# Substitutions in a minibinder against a Gemmata immunoglobulin-like domain

The target was the bacterial spore germination immunoglobulin-like domain-containing protein from Gemmata, or possibly one domain of it.

Target sequence: MPTPWITISQPTNGATVARSFTVSGKCEATVTSSQISVVLKDSGGATVATGALVTAVSGDWYSNISATQAYTGASVVATVSGTASDSVGSLTVS

Starting binder: MSMKEKKKIKREMEKAMDEMVKMFKKEEDKILKMHAKMKEMAKRLEEAGEKELAEELRKLADKIAKSMLYGMFQELADHEDMMYDFMDKLMQ

Here is the predicted structure of the unmutated complex.
């Protein structure tokens, strides 16, 4: 079994995003949609939104985050099966 | 128009957004089913000795599904954002 890994390609650290935005990136080729979790965290580290749709196809993955309000200093965290993760921070959601 | 009526419209728009997300989830399912069918066709080619064509079809299946999914997620985000912008204007 290959060791799972995941990276976030979009958004990038420091980006300004809309309240609804796409999160996408790369992962180990056998990772499935159900293994990926994507969350938005506020500046204090609390989860404030979870990606309702997550899809992975052969090492590319996509999700959508829908936030109900603006945030500064936010971060997005993508996780595979609770073991491998990546994050991008310093996001402005507006 | 009264604030009560505006709040009712806002709630109805939020319900419409939920329905839109469900429509995108159904589209996602259709894209993944097409992708799986193309992979099954590639398996049939490989079993028939057409190994090069099988690999080409697998790559094509991935390329089409990824392109369609990329576009789908971009449209979902754009549509939700437009609906949020309208709800903000409504409640001003």
């Amino acid at each position: 079994m290959p060791t799972p890994w995941i990276t976030i390609s979009q958004p990038t650290n420091g980006a300004t995003v809309a309240r609804s935005f796409t999160v996408s990136g790369k992962c180990e080729a056998t990772v499935t949609s159900s293994q990926i979790s994507v969350v938005l965290k506020d500046s204090g580290g609390a989860t404030v939104a979870t990606g309702a749709l997550v899809t992975a196809v052969s090492g590319d993955w996509y999700s959508n985050i829908s936030a109900t309000q603006a945030y500064t200093g936010a971060s997005v965290v993508a996780t595979v099966s609770g073991t491998a993760s990546d994050s991008v921070g310093s996001l402005t959601v507006s | 128009m009264s604030m009560k009526e505006k709040k009712k419209i806002k709630r109805e728009m939020e319900k419409a957004m939920d329905e839109m997300v469900k429509m995108f989830k159904k589209e996602e399912d259709k894209i993944l089913k097409m992708h799986a069918k193309m992979k099954e066709m590639a398996k049939r080619l490989e079993e028939a000795g057409e190994k090069e064509l099988a690999e080409e079809l697998r790559k094509l299946a991935d390329k089409i599904a990824k392109s369609m999914l990329y576009g789908m997620f971009q449209e979902l985000a754009d549509h939700e954002d437009m609906m949020y912008d309208f709800m903000d204007k409504l409640m001003q």

All structures and binding changes described here were predicted by computer rather than measured.

## Helix 2 and the target's strands

The first design combined Y70R/H79K, both on the binder's helix 2. Tyr70 had rested against the target's Tyr62, while His79 had made no lasting contact with the target. With this pair, the binder was predicted to hold the target more firmly, and the design became the parent. Arg70 only grazed the target's Tyr62, and Lys79 stayed clear of the interface. The contacts did not explain the gain, and neither substitution could be credited alone.

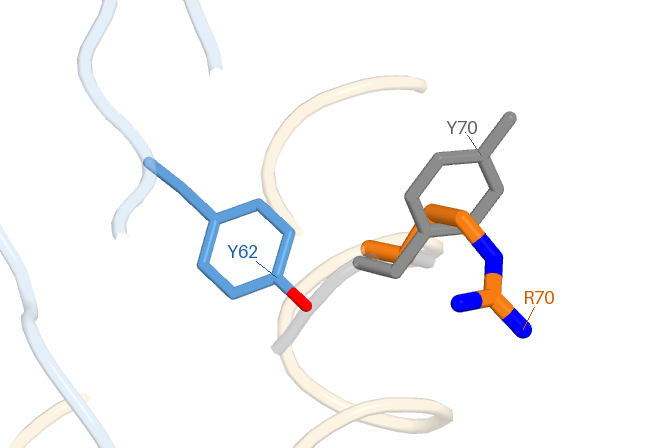
Y70R beside the target's Tyr62, with the old side chain in gray, the new one in orange and the target residue in blue. In every panel, a dashed line is a polar contact in that particular model; only those that persist from model to model count as bonds in the text.

Farther along helix 2, E80M replaced a glutamate that hydrogen-bonded to the target's Ser20 and Ser66. On this prediction, the substitution would make binding weaker, so the parent was kept. Met80 hardly reached either serine, and the binder's Tyr84 also lost its hydrogen bond to Ser66. A largely nonpolar side chain was probably a poor partner for these hydroxyl groups, and new contacts between the binder's Lys66 and the target's Ser58 apparently did not compensate.

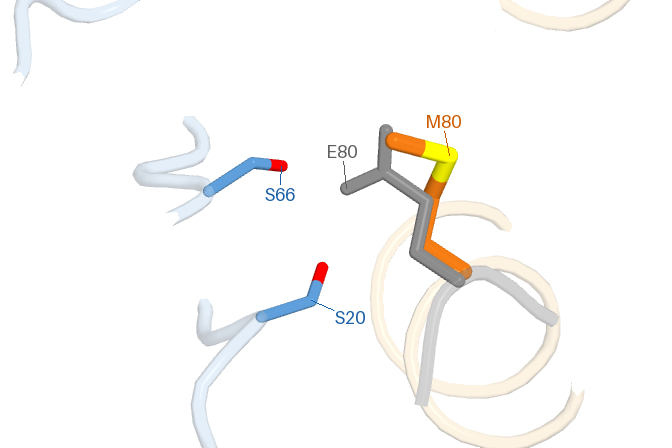
E80M with the target's Ser20 and Ser66.

L69H changed a helix 2 leucine that lay against the target's Thr55 and Tyr62. Our calculations indicated that it strongly disfavored complex formation, and it was dropped. His69 still met Thr55 but no longer Tyr62, and the binder's Leu32 lost its own contact with Thr55. The flat, polar imidazole likely fitted badly where leucine had filled the space between the threonine and the aromatic ring.

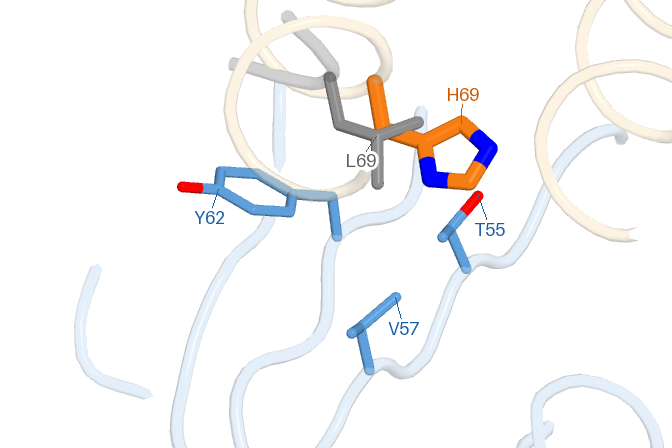
L69H with the target's Thr55, Val57 and Tyr62.

K25D/K66N altered both helices. Lys25, on helix 1, had leaned on the target's Leu53, while Lys66, on helix 2, had run alongside the target's Val57 and formed a salt bridge with its Asp60. With both substitutions, the modelled binder held the target far less firmly, and the parent stood. Asp25 still touched Leu53. Asn66 stayed against Val57 and Asp60 and hydrogen-bonded to the target's Tyr62, but the salt bridge was gone, and the binder's Glu80 and Tyr84 lost some packing. Losing the charge pair was a plausible cause, though a cost from Asp25 could not be excluded.

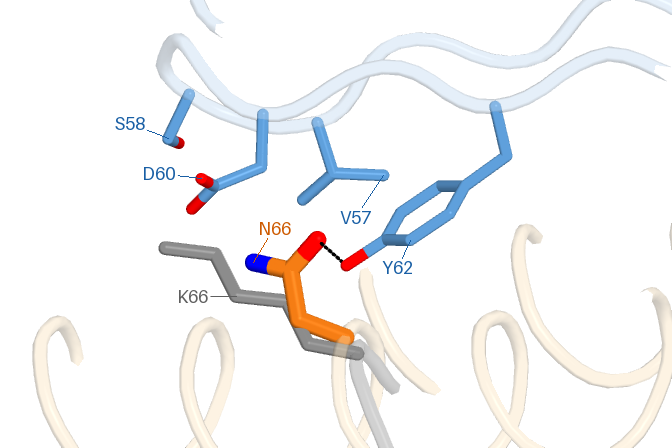
K66N among the target's Val57, Ser58, Asp60 and Tyr62.

## The target's Ser58 loop and the strand surface around Thr55

D62T replaced the helix 2 aspartate that hydrogen-bonded to Ser58, in a target loop. The prediction was for weaker binding, and the substitution was not kept. Thr62 merely brushed the target's Val57 and Ser58, without the hydrogen bond. Threonine can form such bonds, but its hydroxyl sits close to the backbone and may have fallen short of a partner that the carboxylate could reach.

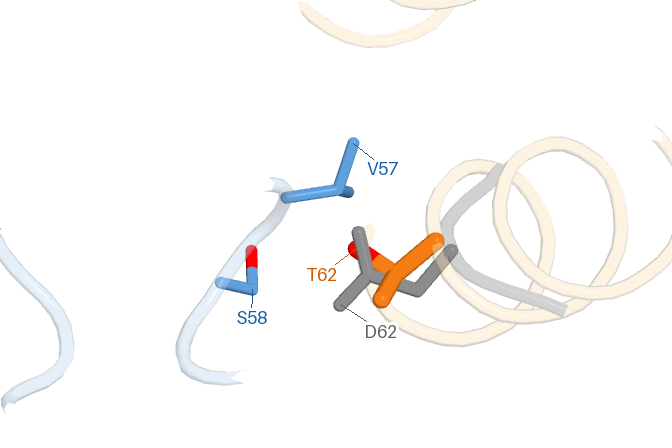
D62T near the target's Val57 and Ser58.

F73K fell at the center of the interface, where Phe73 of helix 2 spread across the target's Thr22, Leu53, Tyr62, Ser63 and Asn64. The calculations indicated that lysine greatly disfavored complex formation, so Phe73 stayed. Lys73 made hydrogen bonds to the target's Leu53 backbone, Thr55 and Asn64, yet its close packing was confined to Tyr62 and Asn64. The binder's Glu28, Leu69 and Leu76 also lost packing contacts. Polar groups must shed water to bond within an interface, so the new bonds probably repaid little of what burying a broad ring had provided.

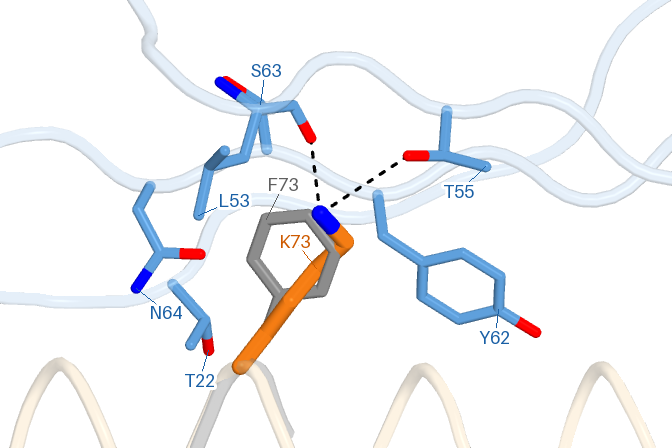
F73K with the target's Thr22, Leu53, Thr55, Tyr62, Ser63 and Asn64.

The next design carried E28I/D62E. Glu28, on helix 1, had lain against the target's Thr55 and hydrogen-bonded to it, and the binder's Asp62 had bonded to the target's Ser58. With these substitutions, the binder was expected to hold the target less firmly, and neither was retained. Glu62 preserved the Ser58 bond, whereas Ile28 only skimmed the target's Leu53 and Thr55. The binder's Glu80 also lost its bond to the target's Ser66. Leaving Thr55 without its polar partner seemed the likelier cost, although the pairing left this unresolved.

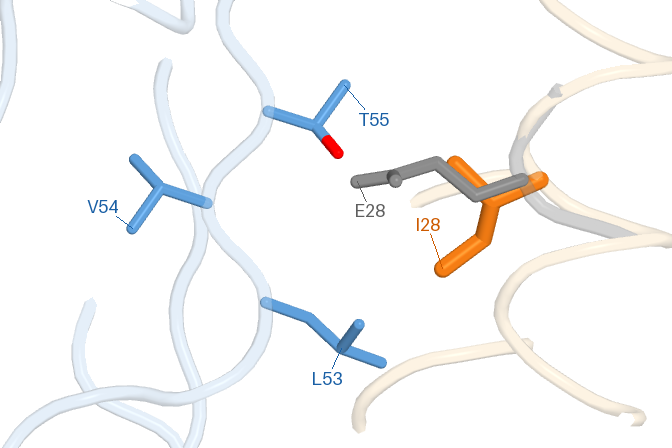
E28I beside the target's Leu53, Val54 and Thr55.

F24M exchanged a helix 1 phenylalanine that had only glancing contact with the target's Leu53. On this prediction, binding would be about the same, and the parent was unchanged. Met24 touched Leu53 just as lightly. Unlike the ring of the binder's Phe73, this one sat at the margin and presumably had little to lose.

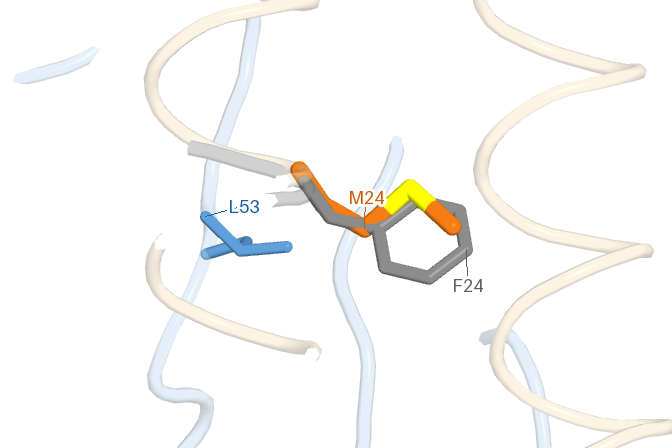
F24M near the target's Leu53.

## The edge around the target's Arg19 and Ser20

D81L replaced a helix 2 aspartate that scarcely reached the target's Ala18, Arg19 and Ser20. Our calculations indicated that it was roughly neutral toward complex formation, and it was not carried forward. Leu81 settled against those residues, while a backbone hydrogen bond between the binder's Phe73 and the target's Thr22 disappeared. Extra nonpolar contact may have been worth little on so polar an edge.

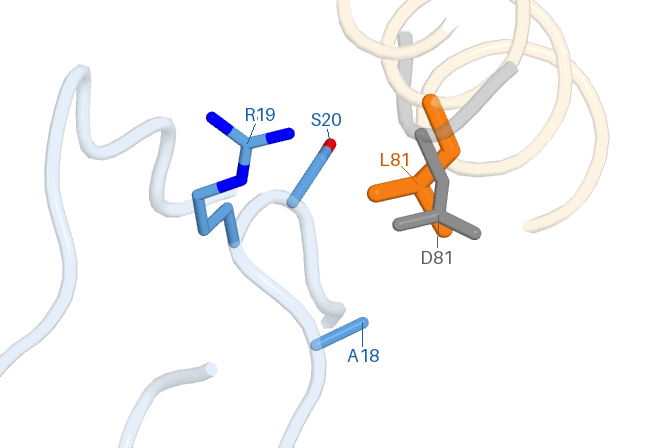
D81L with the target's Ala18, Arg19 and Ser20.

D62W/Y84L changed widely separated sites on helix 2. Asp62 had bonded to the target's Ser58, while Tyr84 had rested on the target's Arg19 and hydrogen-bonded to its Ser66 and Ala67 backbone. With this pair, the binder held the target less firmly in the model, and the design was set aside. Trp62 bonded to the target's Asp60 instead of Ser58, and Leu84 kept the Arg19 contact without tyrosine's hydrogen bonds. The binder's Glu80 lost contacts too, and its Lys66 came near the target's like-charged Lys26. Lost polar bonds and repulsion could both have contributed.

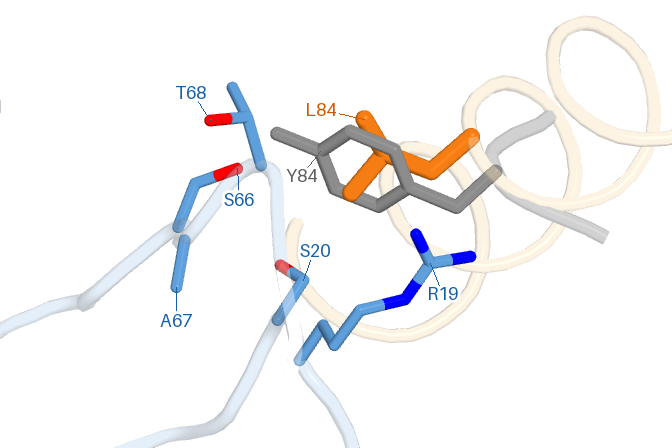
Y84L among the target's Arg19, Ser20, Ser66, Ala67 and Thr68.

L69M/D85L, also on helix 2, replaced the leucine lying on the target's Thr55 and Tyr62 and an aspartate salt-bridged to the target's Arg19. Binding was predicted to be weaker, so the parent remained. Met69 kept both of leucine's partners, but Leu85 had no persistent target contact, and the binder's Tyr84 came away from Arg19. The missing salt bridge offered the simplest explanation, though methionine might also have fitted less well.

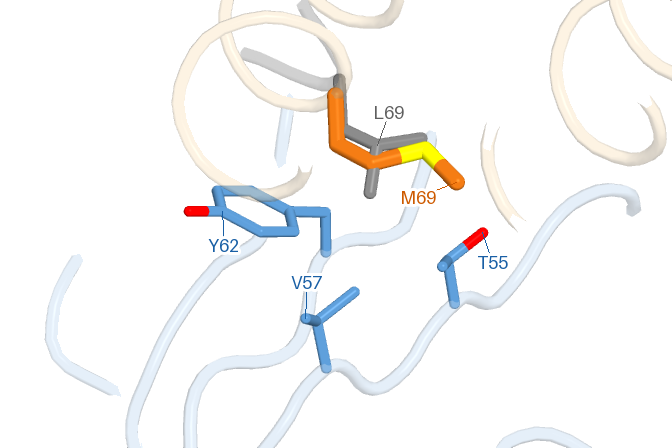
L69M with the target's Thr55, Val57 and Tyr62.

D81N put an amide in place of the binder's Asp81, which still hovered near the target's Ala18, Arg19 and Ser20. Our calculations indicated that it favored complex formation, and this design became the parent. Asn81 nestled against Ser20 and hydrogen-bonded to its backbone, although the binder's Ala77 lost contact with the target's Phe21. Asparagine's side chain can donate a hydrogen bond, which neither charged aspartate nor leucine can do. That difference could explain why it helped where leucine's added contact had not.

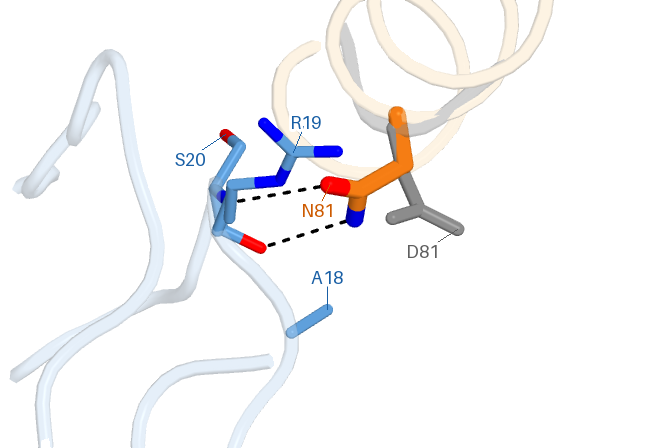
D81N with the target's Ala18, Arg19 and Ser20.

## The margins near the target's Leu53 and Ser66

K25A shortened the helix 1 lysine that leaned on the target's Leu53. With alanine there, the binder was predicted to hold the target about as firmly as the new parent, which was kept. Ala25 hardly reached Leu53, and the binder's Phe73 traded contact with the target's Thr22 for Thr55. The lysine's contact therefore seemed dispensable. This pointed toward Lys66 as the costly loss in K25D/K66N, although alanine could not reveal the effect of a negative charge.

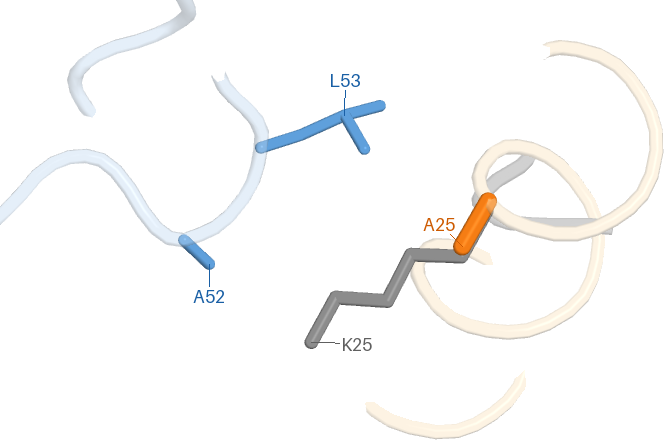
K25A beside the target's Ala52 and Leu53.

M41I/E80Q paired a change at Met41, a helix 1 residue with no stable target contact, with one at Glu80, which bonded to the target's Ser20 and Ser66. On this prediction, the pair would make no real difference to binding, and it was not adopted. Ile41 remained out of contact, and Gln80 kept the bond and packing with Ser20 while losing the bond to Ser66. Set beside E80M, this suggested that a polar partner for Ser20 mattered more than the negative charge.

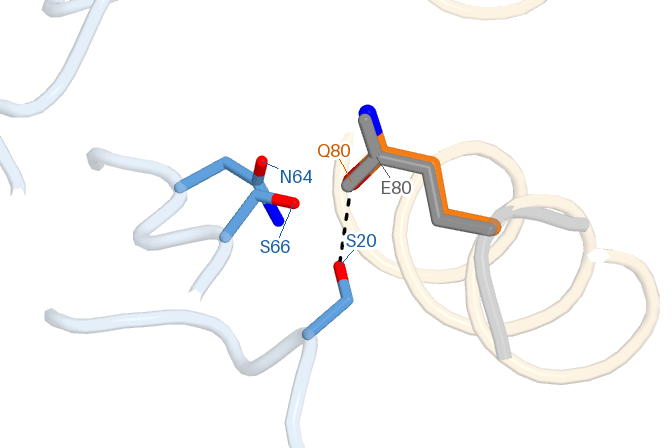
E80Q, from M41I/E80Q, with the target's Ser20, Asn64 and Ser66.

K25A/E80Q replaced both the lysine beside the target's Leu53 and the glutamate linking its Ser20 and Ser66. The calculations showed the combination to be about neutral toward complex formation, leaving the parent in place. Ala25 again only grazed Leu53, and Gln80 again held on to Ser20. The contacts given up appeared to be minor even when lost together.

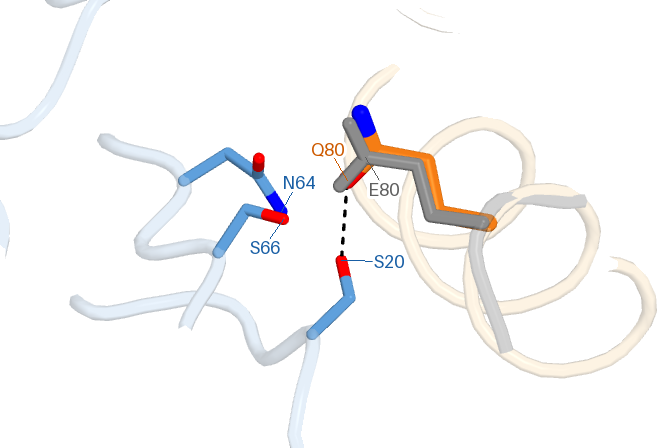
E80Q, from K25A/E80Q, with the target's Ser20, Asn64 and Ser66.

K25A/M41I was confined to helix 1, where Lys25 touched the target's Leu53 and Met41 had no regular target partner. With these substitutions, the modelled binder held the target about as firmly as before, and the parent was retained. Ala25 made only faint contact with Leu53, and Ile41 made none that lasted. The binder's Phe73 again lost contact with the target's Thr22, apparently at little cost.

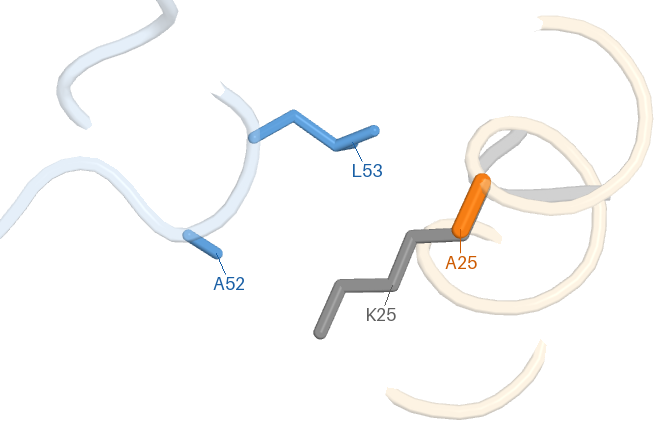
K25A, from K25A/M41I, beside the target's Ala52 and Leu53.

## The interface as a whole

The best design carried Y70R/H79K/D81N. It was predicted to bind far better than the starting binder, and its interface was modelled with confidence.

Final binder: MSMKEKKKIKREMEKAMDEMVKMFKKEEDKILKMHAKMKEMAKRLEEAGEKELAEELRKLADKIAKSMLRGMFQELADKENMMYDFMDKLMQ

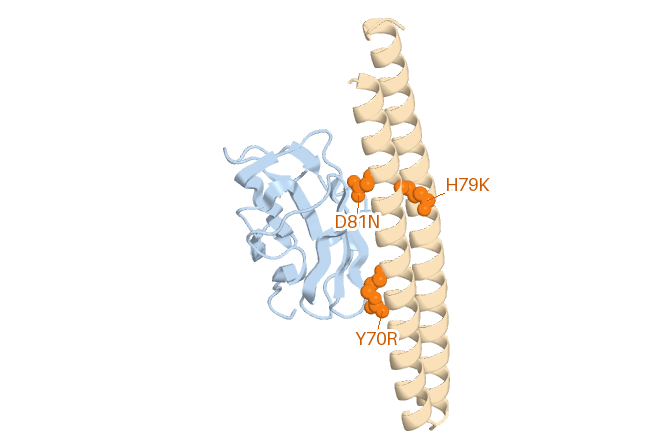
The final complex, with the target in pale blue, the binder in pale orange and the side chains changed by Y70R/H79K/D81N as orange spheres.

The predictions favored a hydrophobic center, with the binder's Phe73 and Leu69 covering the target's strands around Tyr62. Around it they favored matched polar partners: the binder's Lys66 for the target's Asp60, Asp62 for the target's Ser58, and probably Glu28 for the target's Thr55. Arg70, which lay against the target's Tyr62 in the final model, and Lys79 were supported only as a pair.

Near the target's Ser20, the predictions favored glutamate or glutamine at binder position 80 and asparagine at 81. Evidence from paired substitutions also supported Tyr84 and acidic side chains facing the target's Arg19, where the binder's Asp88, rather than Asp85, supplied the salt bridge in the final model. Binder positions 24, 25 and 41 tolerated methionine, alanine and isoleucine, respectively.

Above all, the predictions argued against polar or charged side chains at the hydrophobic center, and probably against removing the positive charge opposite the target's Asp60. They also discouraged trading established hydrogen bonds or salt bridges for nonpolar bulk at the edges.